Q: What chemical problem does this patch of the target pose? The target is dihydrodipicolinate reductase from Aliiroseovarius sp., and the binder is a nanobody. Both are numbered straight along the chains given here.

Target sequence: MMRALPLALLLLAPVSLHAQPLLDGAGFAAATQGNTFVFSLDGVPYGAEQYLPGNRVNWSFLDGRCLAGHWWQEAQKICFAYEDRPGENQCWEFWQEGGGLRTRFTGDGAGGAVYSAQIAPEPLYCMGPDAGV

Starting nanobody sequence: QVQLQESGGGLVEAGGSLRLSCLGSGLDFDIIIVGWFRQAPGKEREFVASISRYTGATNYADSVKGRFTISRDNAKNTVYLQMSSLKPEDTAVYYCAGFSFPYASVWGQGTQVTVSS

This is the structural model for those sequences.
Amino acid sequence: MMRALPLALLLLAPVSLHAQPLLDGAGFAAATQGNTFVFSLDGVPYGAEQYLPGNRVNWSFLDGRCLAGHWWQEAQKICFAYEDRPGENQCWEFWQEGGGLRTRFTGDGAGGAVYSAQIAPEPLYCMGPDAGV
Amino acid sequence: QVQLQESGGGLVEAGGSLRLSCLGSGLDFDIIIVGWFRQAPGKEREFVASISRYTGATNYADSVKGRFTISRDNAKNTVYLQMSSLKPEDTAVYYCAGFSFPYASVWGQGTQVTVSS
Repeated sequence: MMRALPLALLLLAPVSLHAQPLLDGAGFAAATQGNTFVFSLDGVPYGAEQYLPGNRVNWSFLDGRCLAGHWWQEAQKICFAYEDRPGENQCWEFWQEGGGLRTRFTGDGAGGAVYSAQIAPEPLYCMGPDAGV
Repeated sequence: QVQLQESGGGLVEAGGSLRLSCLGSGLDFDIIIVGWFRQAPGKEREFVASISRYTGATNYADSVKGRFTISRDNAKNTVYLQMSSLKPEDTAVYYCAGFSFPYASVWGQGTQVTVSS
């Protein structure tokens, strides 16, 4: 009996990311609620964000510390505020790609960096060096 | 407020080398990933290289792999781009940028690199 190996079809996808629809607040909530995402730039992970009920978030630069915040929708953007920078908000375009998320800072326009975010295998550990206790 | 300043651009012959520097300054230098980008006239700005503060991991555009090296000197708040085996198609304005979602990105003003044939 010959076993057929699965043929991996390599699809050449164009670099144009503007063809993907931007997530609105409902779409963003559906994509993120109850998960933690690892954020990477060009394949280099540097941070993670936990998405909690009530549009709450915990962000970490993966240094054992967490920053509490929340998000909301403005037009076609997802905006964030964090407790360490009260009164400052940053608004982002988000879209889905390849089973994860992509995002870009709105202040950079089309020439700015595009981040990737993938569901993390483990939740964030906040407020504690003794996570093993 | 964080500010970035590029230096080290100039005119160089093909096959030559340059080192670009990106100096960070300001009251709160919390740039986590530093990247180099370039823009040639009439073209979109493109990624060149990046370095992670925490892992030291680097990434490179395919067009520069093996020719360019990114590095960081944390004591000097400086990121370097060592460019070797330069080609005329490397001619561009080179920008350094700091990226730390969920914070706004920071961009330098750019430095011109011109590679003559």

A: The patch is two surfaces in one. Its floor is greasy and aromatic, built on strands that carry F39, L41, W59, F80, W92, F94 and Y115. Around it sit charged residues: the acids D42, D63, D84 and D108, with the basic R85 beside D84. A binder has to bury oily side chains in the middle and satisfy the charges at the edge. No laboratory test stands behind what follows: structures and binding effects alike are model predictions.

Q: The starting design is the current lead. Is the F101I, A104I variant, with both replacements in CDR3, worth pursuing for binding?

A: No, it is predicted to bind worse, so the lead stays. In the lead, the binder's F101 sits in the aromatic floor, touching F39, W59, F80, W92, F94, T103 and Y115, while A104 rests against F105. The model gives no reliable placement for either isoleucine. A likely reason is that isoleucine has no aromatic ring to offer that floor, but the two replacements came together.

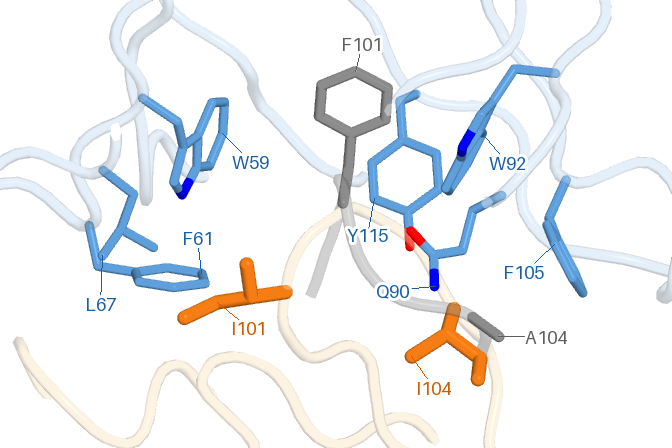
The binder's F101I and A104I, laid onto the earlier design's pose, with old side chains gray, new ones orange and target residues, including W59, W92, F105 and Y115, in blue. Only one of the repeated predictions is pictured each time, with dashes for its possible hydrogen bonds; the text counts only contacts that most of the models share.

Q: Could I trouble you to assess whether I33V in CDR1 with P102R in CDR3 turns this binder into a better or a worse one?

A: A worse binder, by prediction; the lead is unchanged. I33 lies on the target's L41 and Y46, and P102 on W59 and Y82. The new side chains have no dependable modelled position. Arginine probably suits P102's place poorly, since it brings a charge to two aromatic residues, while valine is merely a smaller greasy group. The pair can't be separated here.

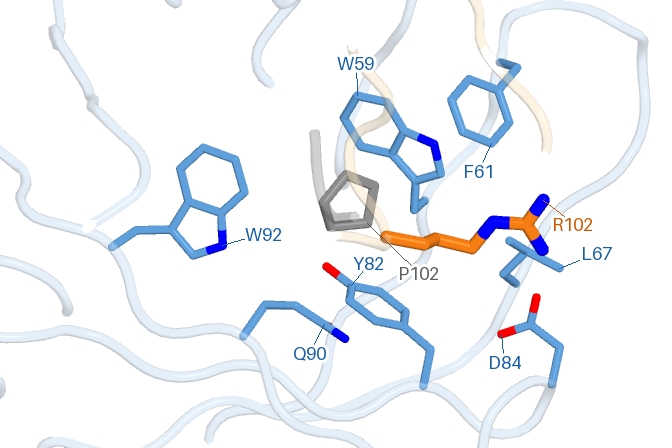
The binder's P102R, laid onto the earlier design's pose, near the target's W59, Y82 and D84.

Q: Can T55M and A57L in CDR2, together with Y103W in CDR3, be regarded as beneficial for engagement of the target?

A: No, the trio is predicted to be detrimental, and the lead stands. T55 and A57 only graze the target's V44. Y103 does more: it covers F61 and R85 and hydrogen-bonds to D84. The variant's contacts can't be read with confidence. One plausible cost is at 103, where tryptophan is bulkier and lacks tyrosine's hydroxyl.

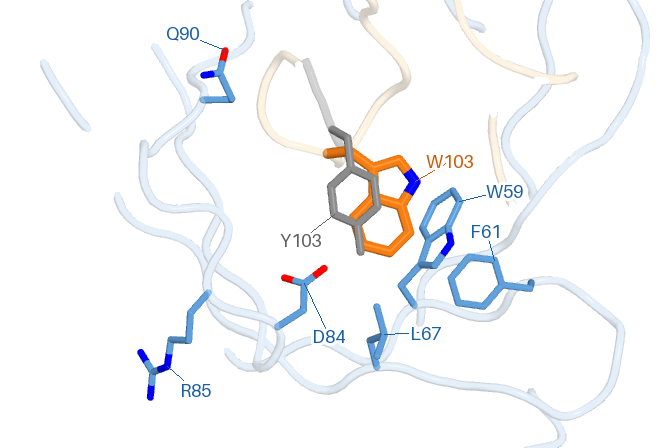
The binder's Y103W beside the target's F61, D84 and R85.

Q: Is I33F in CDR1, with F99L and A104P in CDR3, something I'd regret ordering, binding-wise?

A: No, it is predicted to improve binding by a large margin, and it becomes the current lead. F33 keeps I33's contacts with L41 and Y46 and adds V44. L99 holds on to L41 and A113 but gives up Y115. P104 keeps F105 and adds Q90. Elsewhere, the binder's R45 now hydrogen-bonds to the backbone of D108, and S50 to D42. The larger greasy surface at 33 probably helps, though the three replacements share the credit.

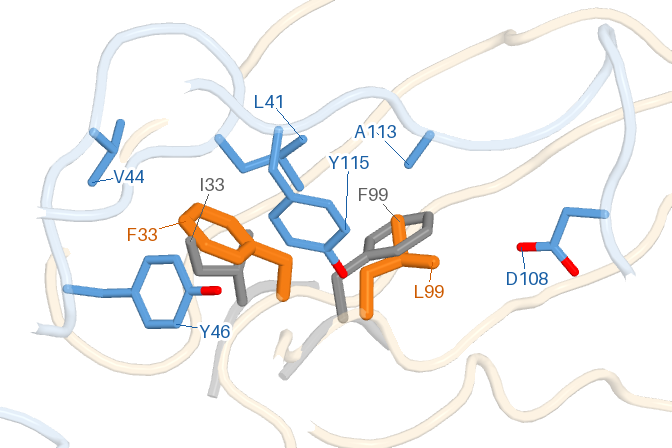
The binder's I33F and F99L against the target's L41, V44, Y46 and A113.

Q: Is the S100E, P102A, Y103H variant, all in CDR3, worth pursuing for binding?

A: No, it is predicted to bind far worse, so the lead holds. S100 contributes a backbone hydrogen bond to the target's Y115, P102 covers W59 and Y82, and Y103 bonds to D84 while covering F61 and R85. None of the replacements is placed reliably. Alanine offers less surface than proline, which may be part of the loss; the share of each replacement is unknown.

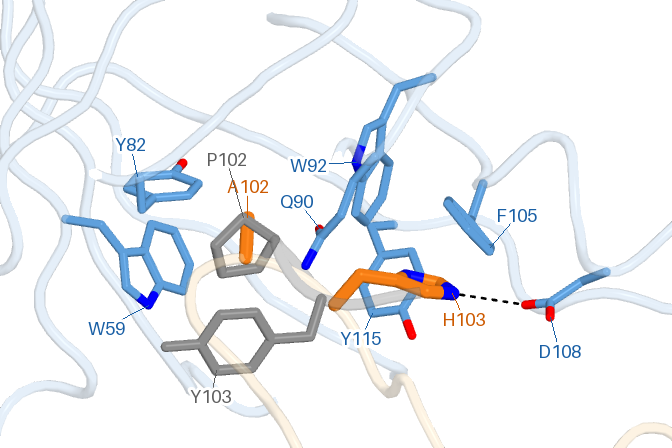
The binder's P102A and Y103H near the target's W59, Y82 and W92.

Q: Could I trouble you to assess whether N59H in CDR2, with Y103F and S105N in CDR3, makes a better or a worse binder?

A: A much worse one, according to the prediction, and the lead stays. The contacts are mixed. H59 still touches D42 and gains a hydrogen bond to it, and N105 keeps S105's hydrogen bond to D108. F103 even reaches more greasy surface, adding W59, L67 and Y82, but it loses the bond to D84. R45 also drops its hydrogen bonds to the backbone of D108 and G111. The likeliest lesson is that grease at 103 doesn't replace a polar partner for D84.

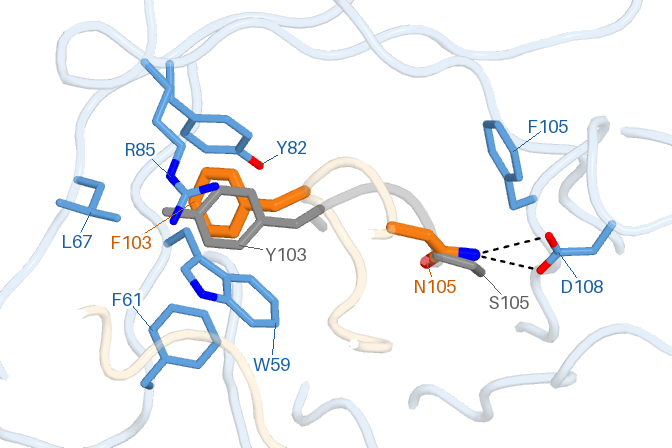
The binder's Y103F and S105N near the target's F61, L67, Y82 and D108.

Q: Can F33L in CDR1 with S105T in CDR3 be regarded as beneficial for engagement of the target?

A: No, it is predicted to be strongly detrimental; the lead is kept. F33 touches L41, V44 and Y46, whereas L33 makes no lasting contact. S105 hydrogen-bonds to D108, while T105 only brushes Q90. R45's backbone bonds to D108 and G111 go too. Leucine is smaller than phenylalanine and has no ring, which may explain the loss at 33, but both positions gave something up.

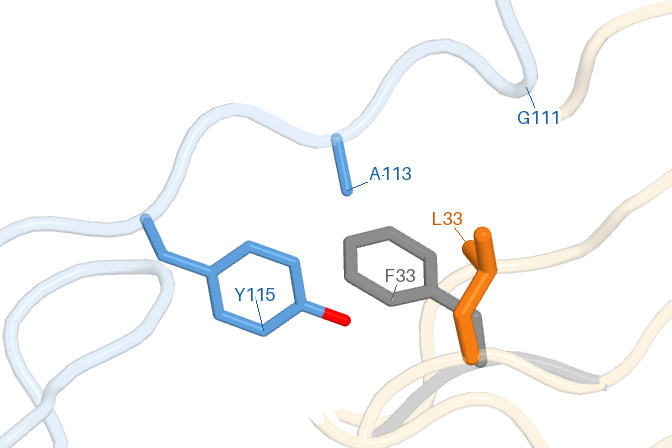
The binder's F33L, with the old binder laid onto the new pose, near the target's G111, A113 and Y115.

Q: Is I32R in CDR1 with N59K in CDR2 something I'd regret ordering, binding-wise?

A: No, binding is predicted to improve, and this variant becomes the current lead. The listed contacts don't show why: R32 still lies on Y46 and F61, as I32 did, and K59 still lies on D42, as N59 did. What changes is charge. Two positive side chains now face a surface rich in acids, which is a reasonable inference for the gain, though not one that separates the two.

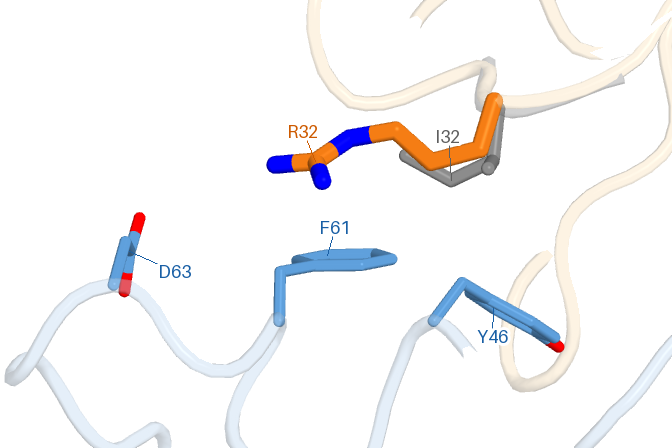
The binder's I32R beside the target's Y46, F61 and D63.

Q: Is the F101M, Y103R variant, both in CDR3, worth pursuing for binding?

A: Not for binding; it is predicted to be about the same, so the lead stays. M101 keeps F39, W59, W92, Y115 and the backbone hydrogen bonds to Y46 and Y115, but loses F94 and T103. R103 exchanges the hydrogen bond to D84 for a salt bridge, though it also sits close to the like-charged R85. The binder's D30 gains a salt bridge with R85, and P102 touches F61. A loss at 101 may be offsetting a gain at 103.

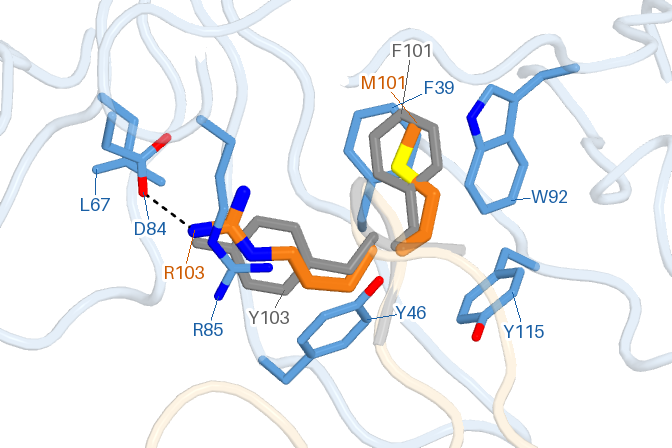
The binder's F101M and Y103R with the target's F39, W92, D84 and R85.

Q: Could I trouble you to assess whether F33S in CDR1, with S100M and P102I in CDR3, gives a better or a worse binder?

A: A far worse binder, by prediction, and the lead is unchanged. At stake are F33's contacts with L41, V44 and Y46, S100's backbone hydrogen bond to Y115, and P102's cover over W59 and Y82. The new side chains aren't modelled dependably. Serine is small and polar, a poor match for F33's greasy surroundings; the effects of the other two remain unclear.

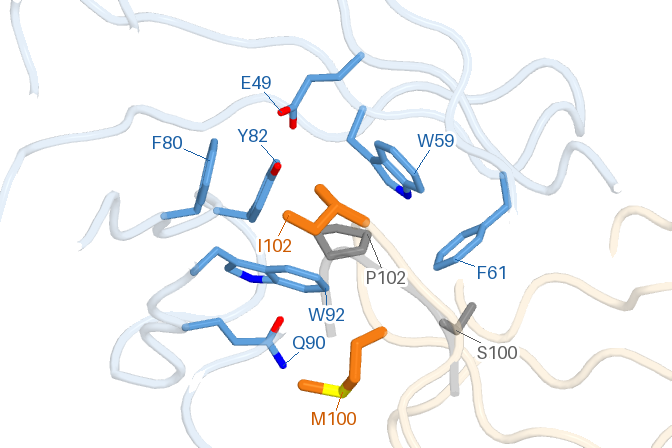
The binder's S100M and P102I around the target's W59, F61 and Y82.

Q: Can F101I with P102R, both in CDR3, be regarded as beneficial for engagement of the target?

A: No, it is predicted to be heavily detrimental, and the lead stands. These neighbours fill the aromatic floor: F101 against F39, W59, W92, F94, T103 and Y115, and P102 against W59 and Y82. The replacements have no trustworthy placement. Losing a ring at 101 and adding a charge at 102 both probably hurt, in proportions that can't be told.

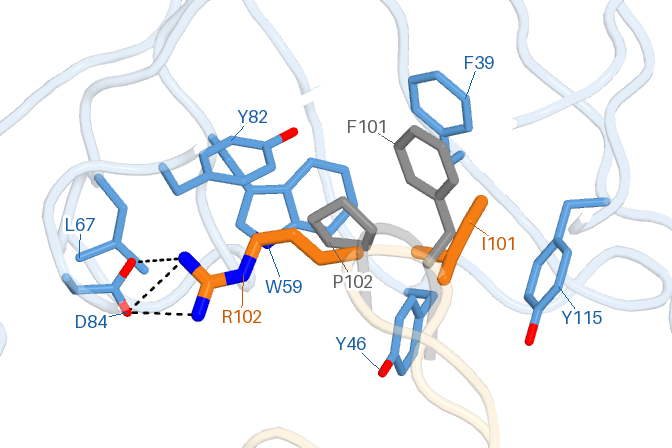
The binder's F101I and P102R near the target's F39, W59, Y82 and Y115.

Q: Is D30F with F33W, both in CDR1, something I'd regret ordering, binding-wise?

A: Probably; binding is predicted to get far worse, so the lead remains. F30 still touches F61, as D30 did. W33 keeps L41 and V44 but trades Y46 for D42, and R45 loses its bond to the backbone of G111. K59 actually gains a salt bridge with D42, so the contacts don't fully explain so large a drop. Tryptophan may simply be too big at 33.

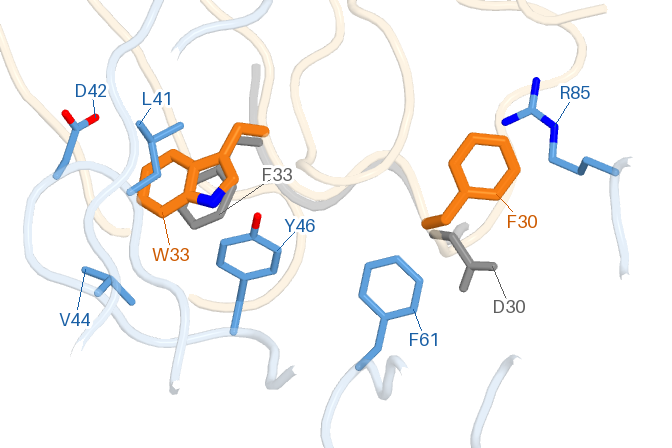
The binder's D30F and F33W near the target's L41, D42, V44 and F61.

Q: Is the L99E, Y103D variant, both in CDR3, worth pursuing for binding?

A: No, it is predicted to bind far worse; the lead is kept. L99 sits on the greasy L41 and A113, and Y103 bonds to D84. The pose of the new side chains is uncertain, but the chemistry is suggestive: glutamate puts a charge where grease was, and aspartate puts a second acid near D84.

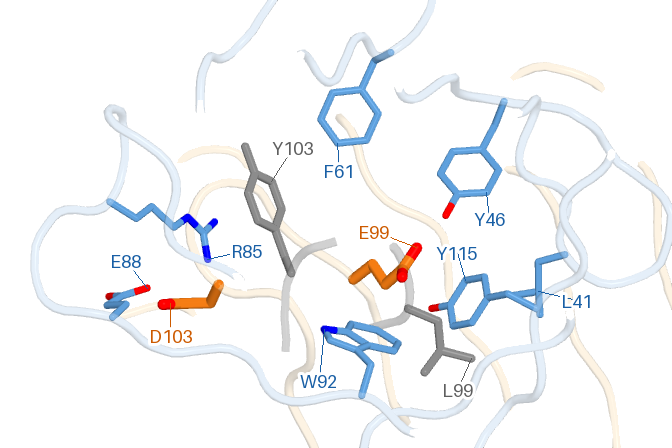
The binder's L99E and Y103D, laid onto the earlier design's pose, near the target's L41, F61, R85 and Y115.

Q: Could I trouble you to assess whether R32V in CDR1 with S105A in CDR3 makes a better or a worse binder?

A: A far worse one, the model predicts, and the lead stays. V32 still touches Y46 and F61, but the positive charge is gone. A105 can't make S105's side-chain hydrogen bond and only skims D108. Both losses fit an acid-rich rim, and either could matter more.

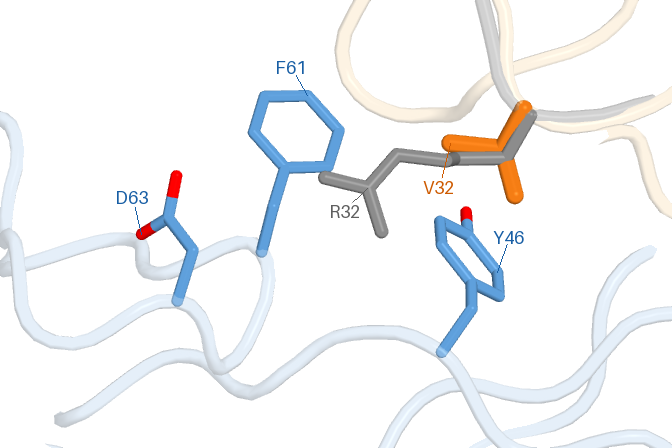
The binder's R32V beside the target's Y46, F61 and D63.

Q: Can F29L in CDR1 with Y103R in CDR3 be regarded as beneficial for engagement of the target?

A: Yes, it is predicted to be beneficial, and it becomes the current lead. Residue 29 makes no steady contact before or after. R103 keeps F61 and R85 within reach and turns the hydrogen bond to D84 into a salt bridge, despite the like charge of R85 nearby. D30 now pairs with R85, R32 with D63, and P102 also touches F61. The gain plausibly comes from better-matched charges, though F29L isn't tested apart.

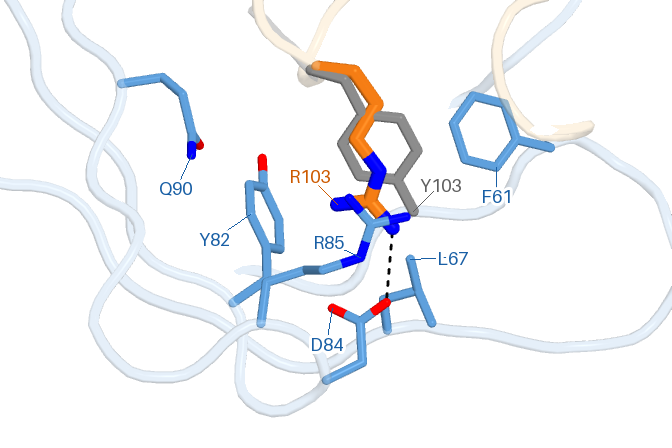
The binder's Y103R with the target's F61, D84 and R85.

Q: Is S50D in CDR2 with S100T in CDR3 something I'd regret ordering, binding-wise?

A: Probably; binding is predicted to get far worse, and the lead holds. S50 hydrogen-bonds to D42, and S100 makes its backbone bond to Y115. Neither replacement is placed reliably. Aspartate at 50 would set acid against acid, a likely penalty; the contacts don't say what threonine does.

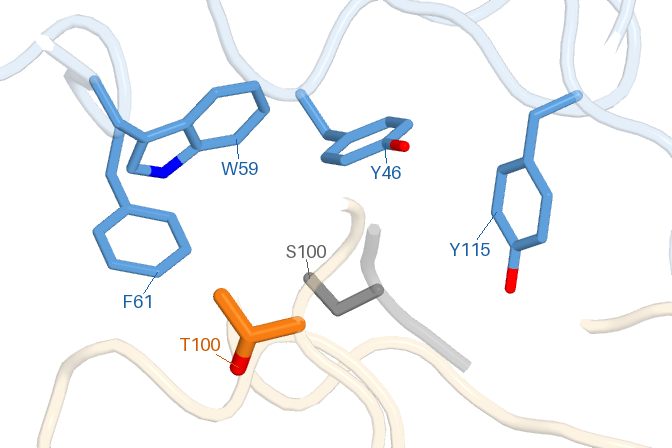
The binder's S100T near the target's Y46, F61 and Y115.

Q: Which design finishes as the overall best?

A: The one carrying F29L, I32R, I33F, N59K, F99L, Y103R and A104P, predicted to bind far better than the start.

Final nanobody sequence: QVQLQESGGGLVEAGGSLRLSCLGSGLDLDIRFVGWFRQAPGKEREFVASISRYTGATKYADSVKGRFTISRDNAKNTVYLQMSSLKPEDTAVYYCAGLSFPRPSVWGQGTQVTVSS

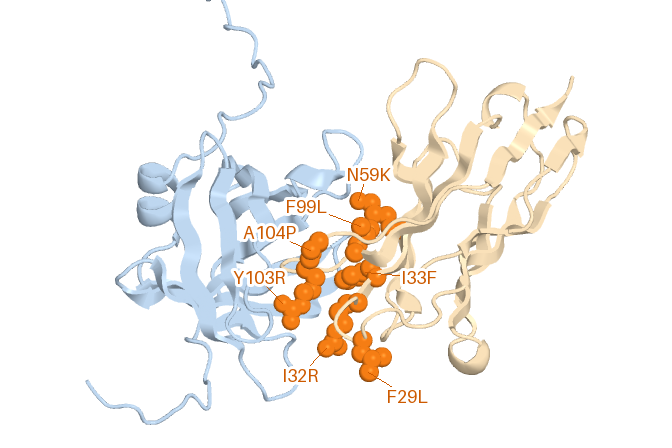
The whole final complex, with the target pale blue, the binder pale orange and the side chains that differ from the start shown as orange spheres.

Q: What does this target want from a binder, then?

A: The predictions favor an oily centre and a charge-matched rim. At 101, phenylalanine fills the aromatic floor; isoleucine appears only in losing pairs, and methionine only in a draw. At 33, phenylalanine is favored: valine, leucine, serine and tryptophan all sit in losing variants. Position 99 takes a greasy leucine, and its one acidic replacement fared badly in company. Proline is favored at 102, where arginine, alanine and isoleucine all lost, and it works at 104.

At the rim, 103 needs a partner for D84. Arginine looks best, tyrosine serves, and tryptophan, histidine, phenylalanine and aspartate all came with losses. Positive side chains at 32 and 59 suit the nearby acids D63 and D42. Serine is favored at 50 and 105, facing D42 and D108, and at 100, for reasons the contacts leave open. Avoid new acids beside the target's acids, and charge or lost bulk in the greasy centre. Most replacements were tried in groups, so these are leanings for single positions, not proofs.